The target was a DUF4177 domain-containing protein from an Anaerolineae bacterium: MMKAHFHVPYSPEQPTVEHVESPIIYQREPLIWRYKLLTRDLDKHDTPPSEAELNELGAEGWEIAGIVAHGSRVYVYLKRVVS

The starting binder was an antibody Fv with VH and VL chains: VH: DVQLQESGPSLVKPSQTLSLTCSVTGDSITGGAWSWIRKFPGNRLEYMGYVYVGNGTNYNPSLKSRISITRDTSKNQYYLDLNSVTTEDTATYYCANTFLEYWGQGTLVTVSA VL: DIVLTQSPATLSVTPGNSVSLSCRASQSINEDLHWYQQKSHESPRLLIKYASYRHSGIPSRFRGRGRGTRFRLSINSVETEDFGMYFCQQDKTKPWTFGGGTKLEIK

Backbone model:
């Protein structure tokens, strides 16, 4: 199912092998995201988020957007849909 | 459409356990999180807690040790047990999804001797 | 716990006029402030999420604004069906808490 959260001009870009029909793109409001950052410092006896901790965050609508490790620190970026 | 409905006794004696059921239709409770909220006389609302995947829970510390929220995914129901009630637990009890978008109609529970 | 203080406790208005309701948090909750309406004998109804985003189906006369510790709900041209209780709620910091409410009543 196509989840269109942006405006796309109506334009046929290319045919398929035999037939290309230009899609009718219904404009939807864009998704609005909120972000949460978890920072863990492994040199200070922190641990990465446990499965239990992640499941609690998931129950509140948070989804991991990315993880960055630099030196002894782990940065976990989470996102949640506002709208 | 998601619908929630509370059920249980309307009168509970002090020191007993208040037990309520929330029946959910239009969505499965196996995913997401499912909440209990209560409204005291005088219009004060209190978020009580929620249950989620793996029977994980989060409880308001004010209800520590007295509250239990459980679920039965085969019946698509979740439950509130509040132990050792007093007259101060008299309230209208609501079930709701975690984002408080869908609420049950509420059930008044009176705690009285 | 984060205390949400709503003012005024009661607000009397003639239909057609506009009002503004206040919610103040005891510490910053960023934009994690939501507004609910509760009419007599009904369940709460979500109006505004994240300070300023109207929930689906909510009329445009309801508008929210604010961030940090100060939030307002405006109702332009109050209609007779708008009378009832209004609550703010925060989900930034556990335990999640509600304000004490503002009663909107006919003048």

The site combined a helix (Ala52, Asn55, Glu56, Ala59, Glu60), strands (Arg34, Tyr35, Lys36, Leu37, Tyr77, Arg80) and loops (Ile32, Trp62, Val82, Ser83). Residues are numbered sequentially along each chain; binder residues carry VH or VL, and unlabelled ones belong to the target.

All structures and binding outcomes here were computed, not measured. Each round was compared with the parent, the best design up to that point. The first parent, the starting Fv, could not be placed reliably on the target.

## Round 1: VH 52 and 99

VH Y52T in CDR-H2 and VH F99I in CDR-H3 had a negative predicted effect. Both traded an aromatic ring for a smaller, branched side chain. Neither parent nor variant docked convincingly, so contacts could not explain the difference.

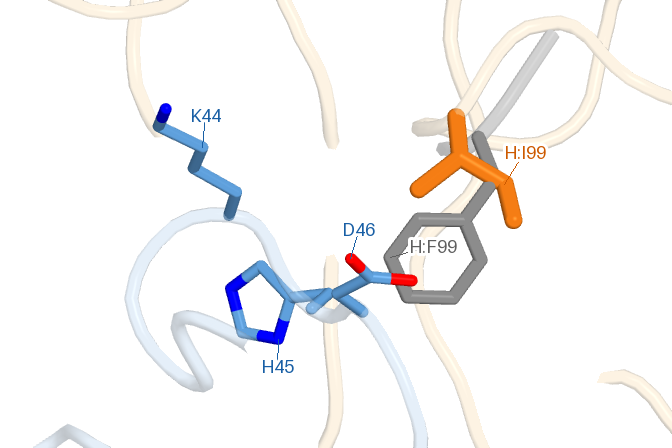
VH F99I near target Lys44, His45 and Asp46, with the old binder laid onto the new pose; old side chains are gray, new ones orange and target residues blue. Only one of the repeated predictions is pictured each time, with dashes for its possible hydrogen bonds; the text follows the consensus of the predictions, so the two can differ.

## Round 2: VL 53

For VL Y53S in CDR-L2, the predicted effect was negative. Serine kept a hydroxyl but gave up the ring. Lost packing surface may have mattered, though the binding mode remained too uncertain to tell.

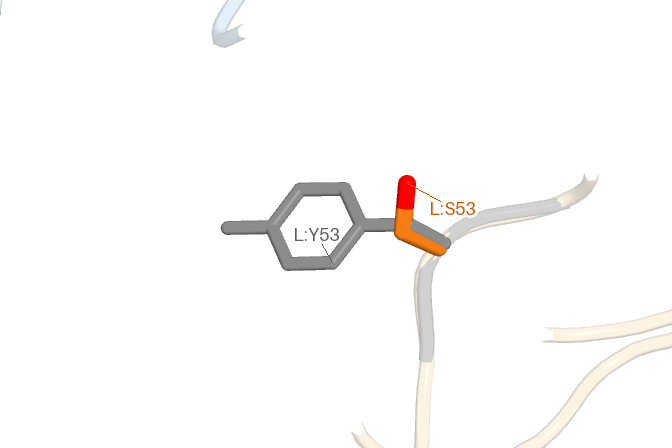
VL Y53S, with the old binder laid onto the new pose and no target residue close enough to draw.

## Round 3: VL 31, 91 and 94

VL E31D in CDR-L1, with VL D91Q and VL K94R in CDR-L3, gave a negative predicted effect. These substitutions shortened one acid, neutralized another and exchanged one base for another. No dependable complex emerged to show which mattered.

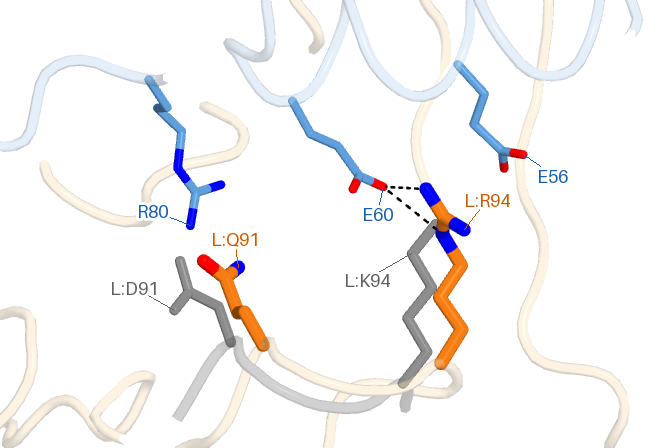
VL K94R and VL D91Q with target Glu56, Glu60 and Arg80.

## Round 4: VL 32 and 53

Combining VL D32W in CDR-L1 with VL Y53W had a negative predicted effect. Two bulky indoles added hydrophobic surface without settling the Fv on the target, leaving no contacts to interpret. The starting design remained the parent.

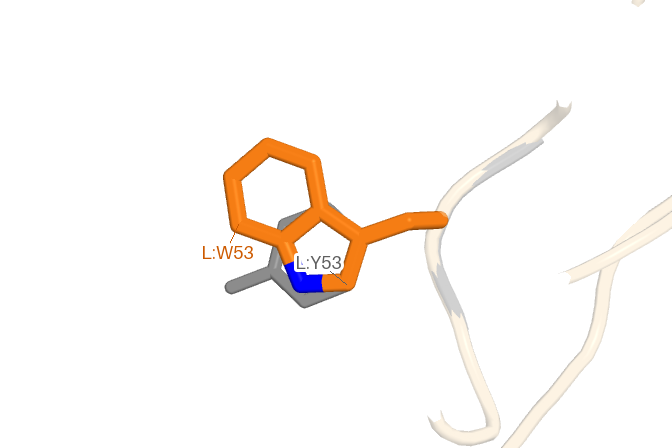
VL Y53W, with the old binder laid onto the new pose and no target residue near enough to show.

## Round 5: VL 32, 53 and 92

VL D32L, VL Y53F and VL K92Y together had a positive predicted effect, and a defined interface appeared where there had been none. VL Leu32 packed against Trp62, while VL Phe53 lay against Ile32 and Val82. In CDR-L3, VL Tyr92 rested on Lys36 and hydrogen-bonded to it through the backbone.

Removing a charge at VL 32 and a hydroxyl at VL 53 plausibly suited those nonpolar neighbours, and replacing VL Lys92 may have relieved repulsion from Lys36. The three could not be credited separately, and all were carried forward.

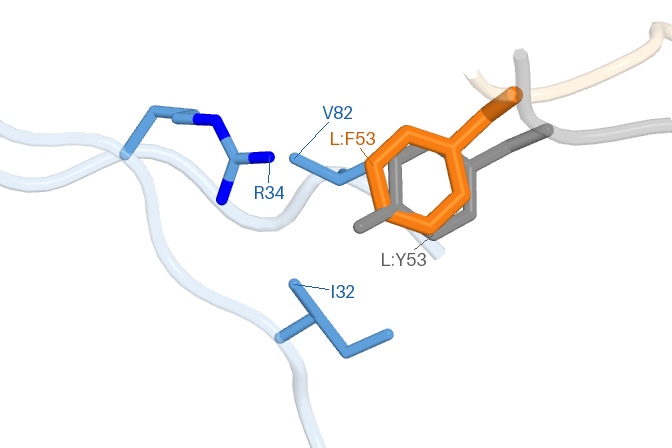
VL Y53F with target Ile32, Arg34 and Val82.

## Round 6: VH 99 and VL 30

With VH F99P and VL N30W, the predicted effect was strongly positive. In CDR-L1, VL Asn30 had only grazed Tyr35, whereas the tryptophan spread across Tyr35, Leu37 and Tyr77. VH Phe99 had packed against Glu60 and Arg80, but the proline made no lasting contact.

Elsewhere, VL Leu32 gained packing with Lys36 and framework VL Lys49 with Val82. VL Tyr92 added a hydrogen bond to the Leu37 backbone, while VL Lys94 lost its packing against Glu60. An indole covering an aromatic and aliphatic patch was a likely source of the gain, although the proline could have helped by reshaping CDR-H3. Both entered the parent.

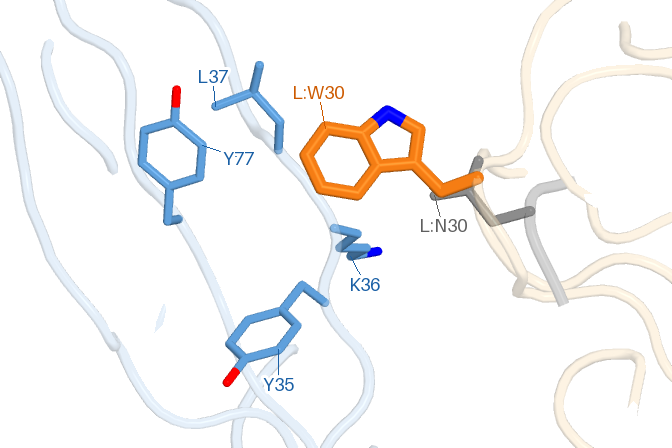
VL N30W with target Tyr35, Lys36, Leu37 and Tyr77.

## Round 7: VL 50

The predicted effect of VL Y50G in CDR-L2 was positive. The tyrosine had packed against Arg34, Arg80 and Val82 and hydrogen-bonded to Arg80. Glycine gave up those contacts and made a backbone hydrogen bond to Arg34.

VL Ser52 also gained a hydrogen bond to Arg34, and VL Leu32 now packed against that arginine while VL Phe53 ceased to. Across the interface, VH Tyr50 gained a hydrogen bond to Glu56. Removing the ring apparently let Arg34 settle against the light chain, suggesting that even a side chain with good contacts can obstruct a better fit. This variant became the parent.

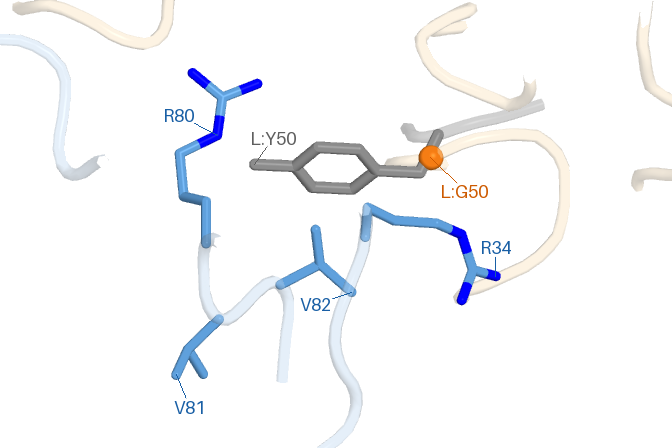
VL Y50G with target Arg34, Arg80, Val81 and Val82.

## Round 8: VL 30, 32 and 53

VL W30G, VL L32D and VL F53Y produced a strongly negative predicted effect, and the complex lost its definition. In the parent, VL Trp30 had covered Tyr35, Lys36, Leu37 and Tyr77; VL Leu32 had met Arg34, Lys36 and Trp62; and VL Phe53 had met Ile32, Val82 and Ser83. Deleting one ring and making the other two positions more polar probably undermined several packing patches at once.

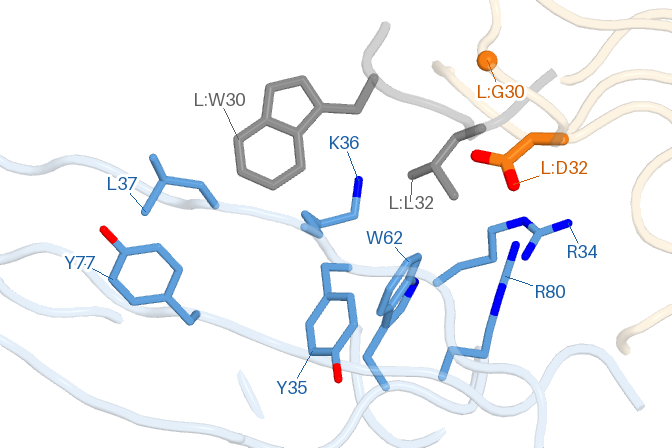
VL L32D and VL W30G with target Arg34, Tyr35, Lys36, Leu37, Trp62, Tyr77 and Arg80.

## Round 9: VH 52 and VL 32

Pairing VH Y52F with VL L32D had a large negative predicted effect. No reliable binding mode survived. VH Tyr52 had packed against Glu56 and Ala59, and phenylalanine kept its ring, making the aspartate the likelier culprit, though neither was tested alone. An acid might seem suited to Arg34 and Lys36, but VL Leu32 had supplied nonpolar packing against them and Trp62.

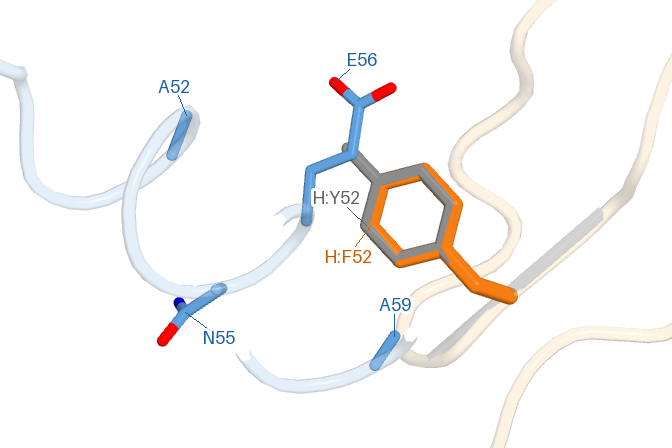
VH Y52F, laid onto the parent's pose, with target Ala52, Asn55, Glu56 and Ala59.

## Round 10: VH 32 and VL 53

For VH G32L in CDR-H1 plus VL F53T, the predicted effect was strongly negative, with docking again uncertain. VH Gly32 had just brushed Ala59, and leucine may have crowded the helix or strained the loop. Threonine offered much less surface than VL Phe53 had presented to Ile32, Val82 and Ser83. Either could have been responsible.

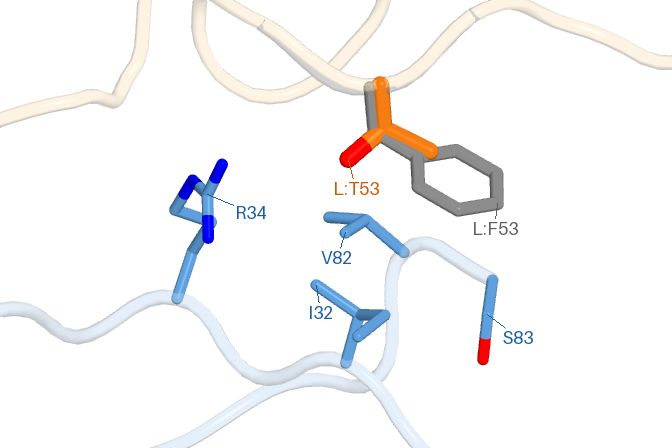
VL F53T, laid onto the parent's pose, with target Ile32, Arg34, Val82 and Ser83.

## Round 11: VL 52 and 53

VL S52V and VL F53I, adjacent in CDR-L2, had a markedly negative predicted effect. The Fv could no longer be placed with confidence. Valine lacked the hydroxyl of VL Ser52, which had hydrogen-bonded to Arg34. Isoleucine stayed hydrophobic but may have fitted Ile32 and Val82 less well than a flat ring.

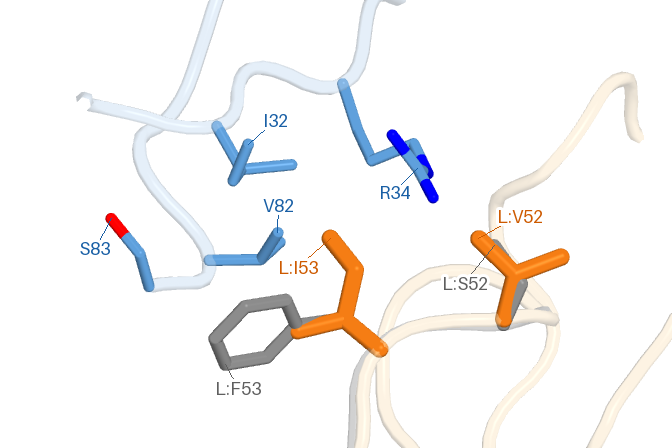
VL F53I and VL S52V, laid onto the parent's pose, with target Ile32, Arg34, Val82 and Ser83.

## Round 12: VH 50

On its own, VH Y50W in CDR-H2 had a strongly negative predicted effect. The tyrosine had both packed against and hydrogen-bonded to Glu56 and Glu60, while the tryptophan variant found no clear pose. The larger indole probably could not present its donor where the phenol hydroxyl had served these acids.

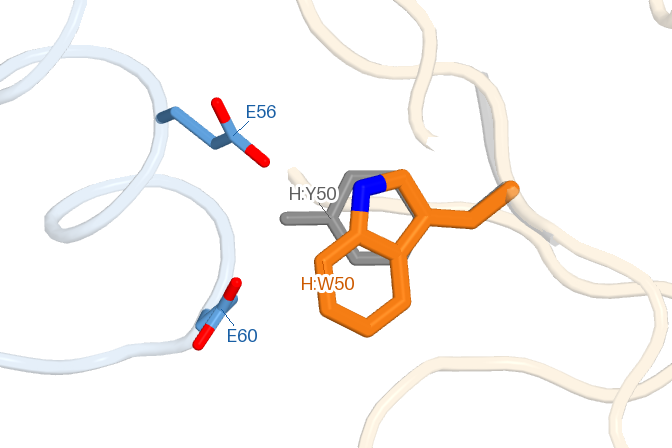
VH Y50W, laid onto the parent's pose, with target Glu56 and Glu60.

## Round 13: VH 52, VL 92 and VL 96

The predicted effect of VH Y52R, VL Y92V and VL W96Y was strongly negative, leaving no trustworthy interface. The substitutions altered three aromatic contacts: VH Tyr52 with Glu56 and Ala59, VL Tyr92 with Lys36, and VL Trp96 in CDR-L3 with Glu60. Arginine could in principle have paired with Glu56, but any such benefit did not offset the combined changes.

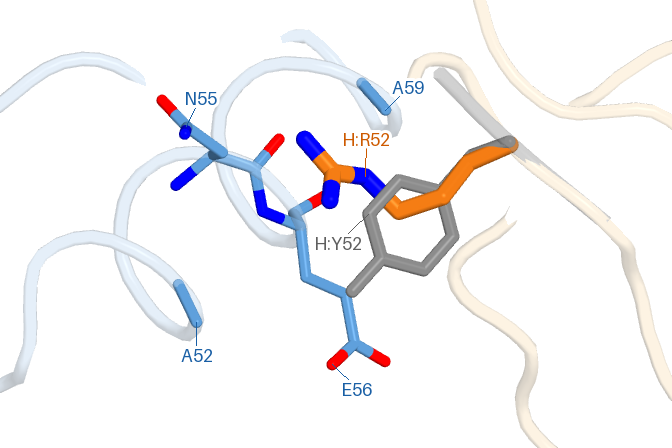
VH Y52R, laid onto the parent's pose, with target Ala52, Asn55, Glu56 and Ala59.

## Round 14: VH 33

VH A33G in CDR-H1 gave a large negative predicted effect. The alanine had packed against Ala59, and without its methyl group the whole binding mode became uncertain. That small contact, or alanine's restraint on the backbone, seemed important for seating the helix.

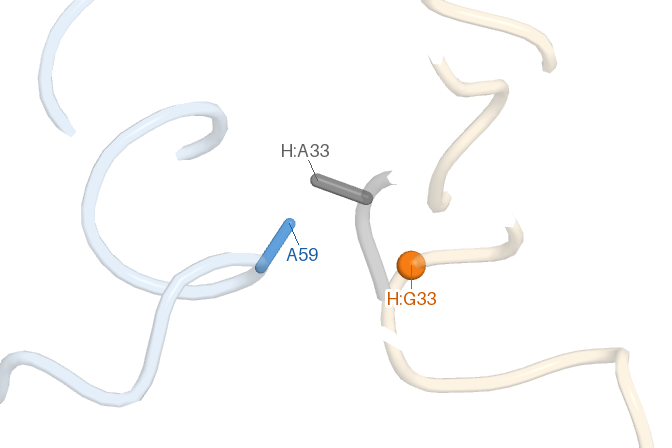
VH A33G with target Ala59.

## Round 15: VH 33

With VH A33L, the predicted effect was strongly negative. Leucine kept the Ala59 contact and also reached Glu60, but VH Tyr50 lost its packing against Glu60 and VL Trp30 lost its packing against Lys36. The extra bulk probably nudged the partners out of register. Together with the glycine result, this suggested a space sized for a methyl group.

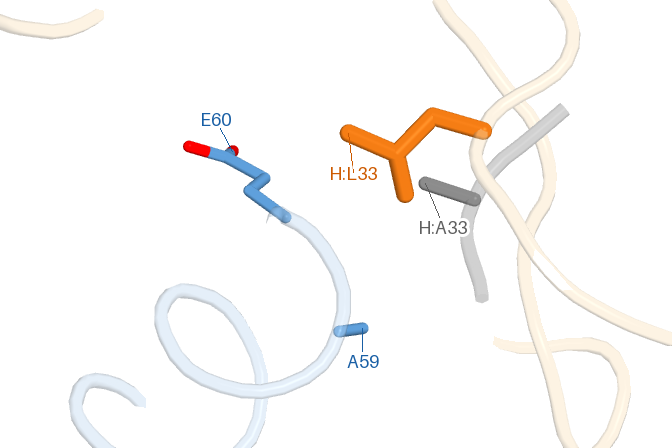
VH A33L with target Ala59 and Glu60.

## Round 16: VL 32 and 53

VL L32D and VL F53Y, restoring both starting residues, had a strongly negative predicted effect. The defined complex vanished even with VL Trp30 present, so the drop in round 8 had not required its removal. Polar groups probably fitted poorly where VL Leu32 had met Trp62 and VL Phe53 had met Ile32 and Val82, though their shares remained unresolved.

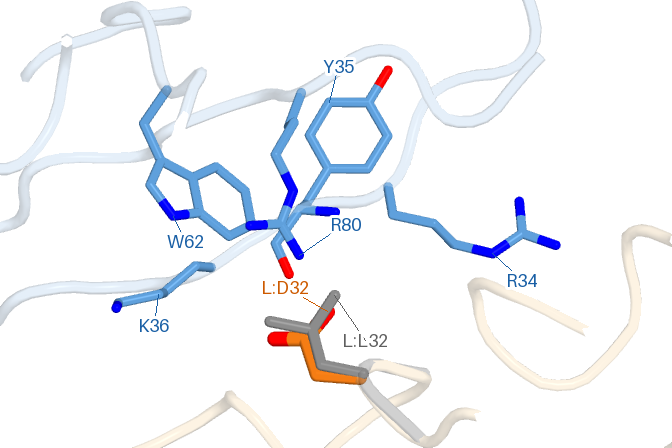
VL L32D, laid onto the parent's pose, with target Arg34, Tyr35, Lys36, Trp62 and Arg80.

## The resulting design

The best design came from round 7 and carried VH F99P with VL N30W, D32L, Y50G, Y53F and K92Y. Its predicted binding was far better than that of the start, although the modelled interface was only moderately confident.

Its sequence was: VH: DVQLQESGPSLVKPSQTLSLTCSVTGDSITGGAWSWIRKFPGNRLEYMGYVYVGNGTNYNPSLKSRISITRDTSKNQYYLDLNSVTTEDTATYYCANTPLEYWGQGTLVTVSA VL: DIVLTQSPATLSVTPGNSVSLSCRASQSIWELLHWYQQKSHESPRLLIKGASFRHSGIPSRFRGRGRGTRFRLSINSVETEDFGMYFCQQDYTKPWTFGGGTKLEIK

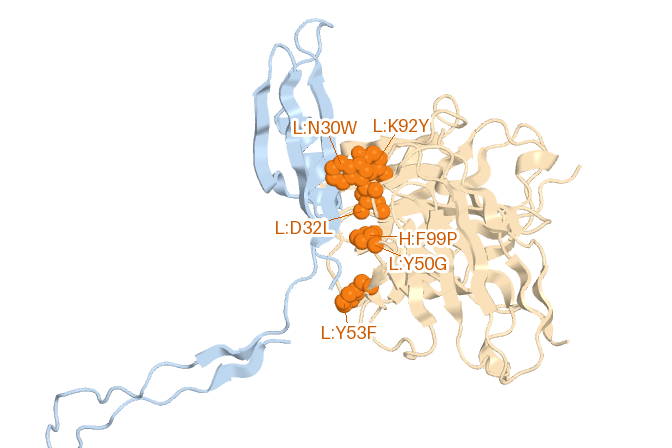
The whole final complex, with the target pale blue, the binder pale orange and side chains that differ from the start as orange spheres.

## What this target wants

On the strands and loops, the predictions favored fitted hydrophobic packing: tryptophan at VL 30 over Tyr35, Leu37 and Tyr77, leucine at VL 32 against Trp62, phenylalanine at VL 53 against Ile32 and Val82, and tyrosine at VL 92 along Lys36. These gains came in groups, so individual contributions remained inferences. Glycine at VL 50 was favored in isolation, apparently leaving room for Arg34 to hydrogen-bond to it and to VL Ser52.

On the helix, the predictions favored alanine at VH 33 against Ala59 and tyrosine at VH 50 between Glu56 and Glu60, supported by packing from VH Tyr52 and VL Trp96. Modelled salt bridges, none tested alone, joined VL Glu31 to Arg34, VL Asp91 to Arg80, and VL Lys94 to both helix glutamates.

The predictions argued against shrinking or enlarging VH Ala33, placing tryptophan at VH 50 or restoring tyrosine at VL 50. They also disfavored every combination that returned aspartate to VL 32 or replaced VL Phe53. Overall, they favored side chains matched to the local size and polarity of the site over added bulk alone.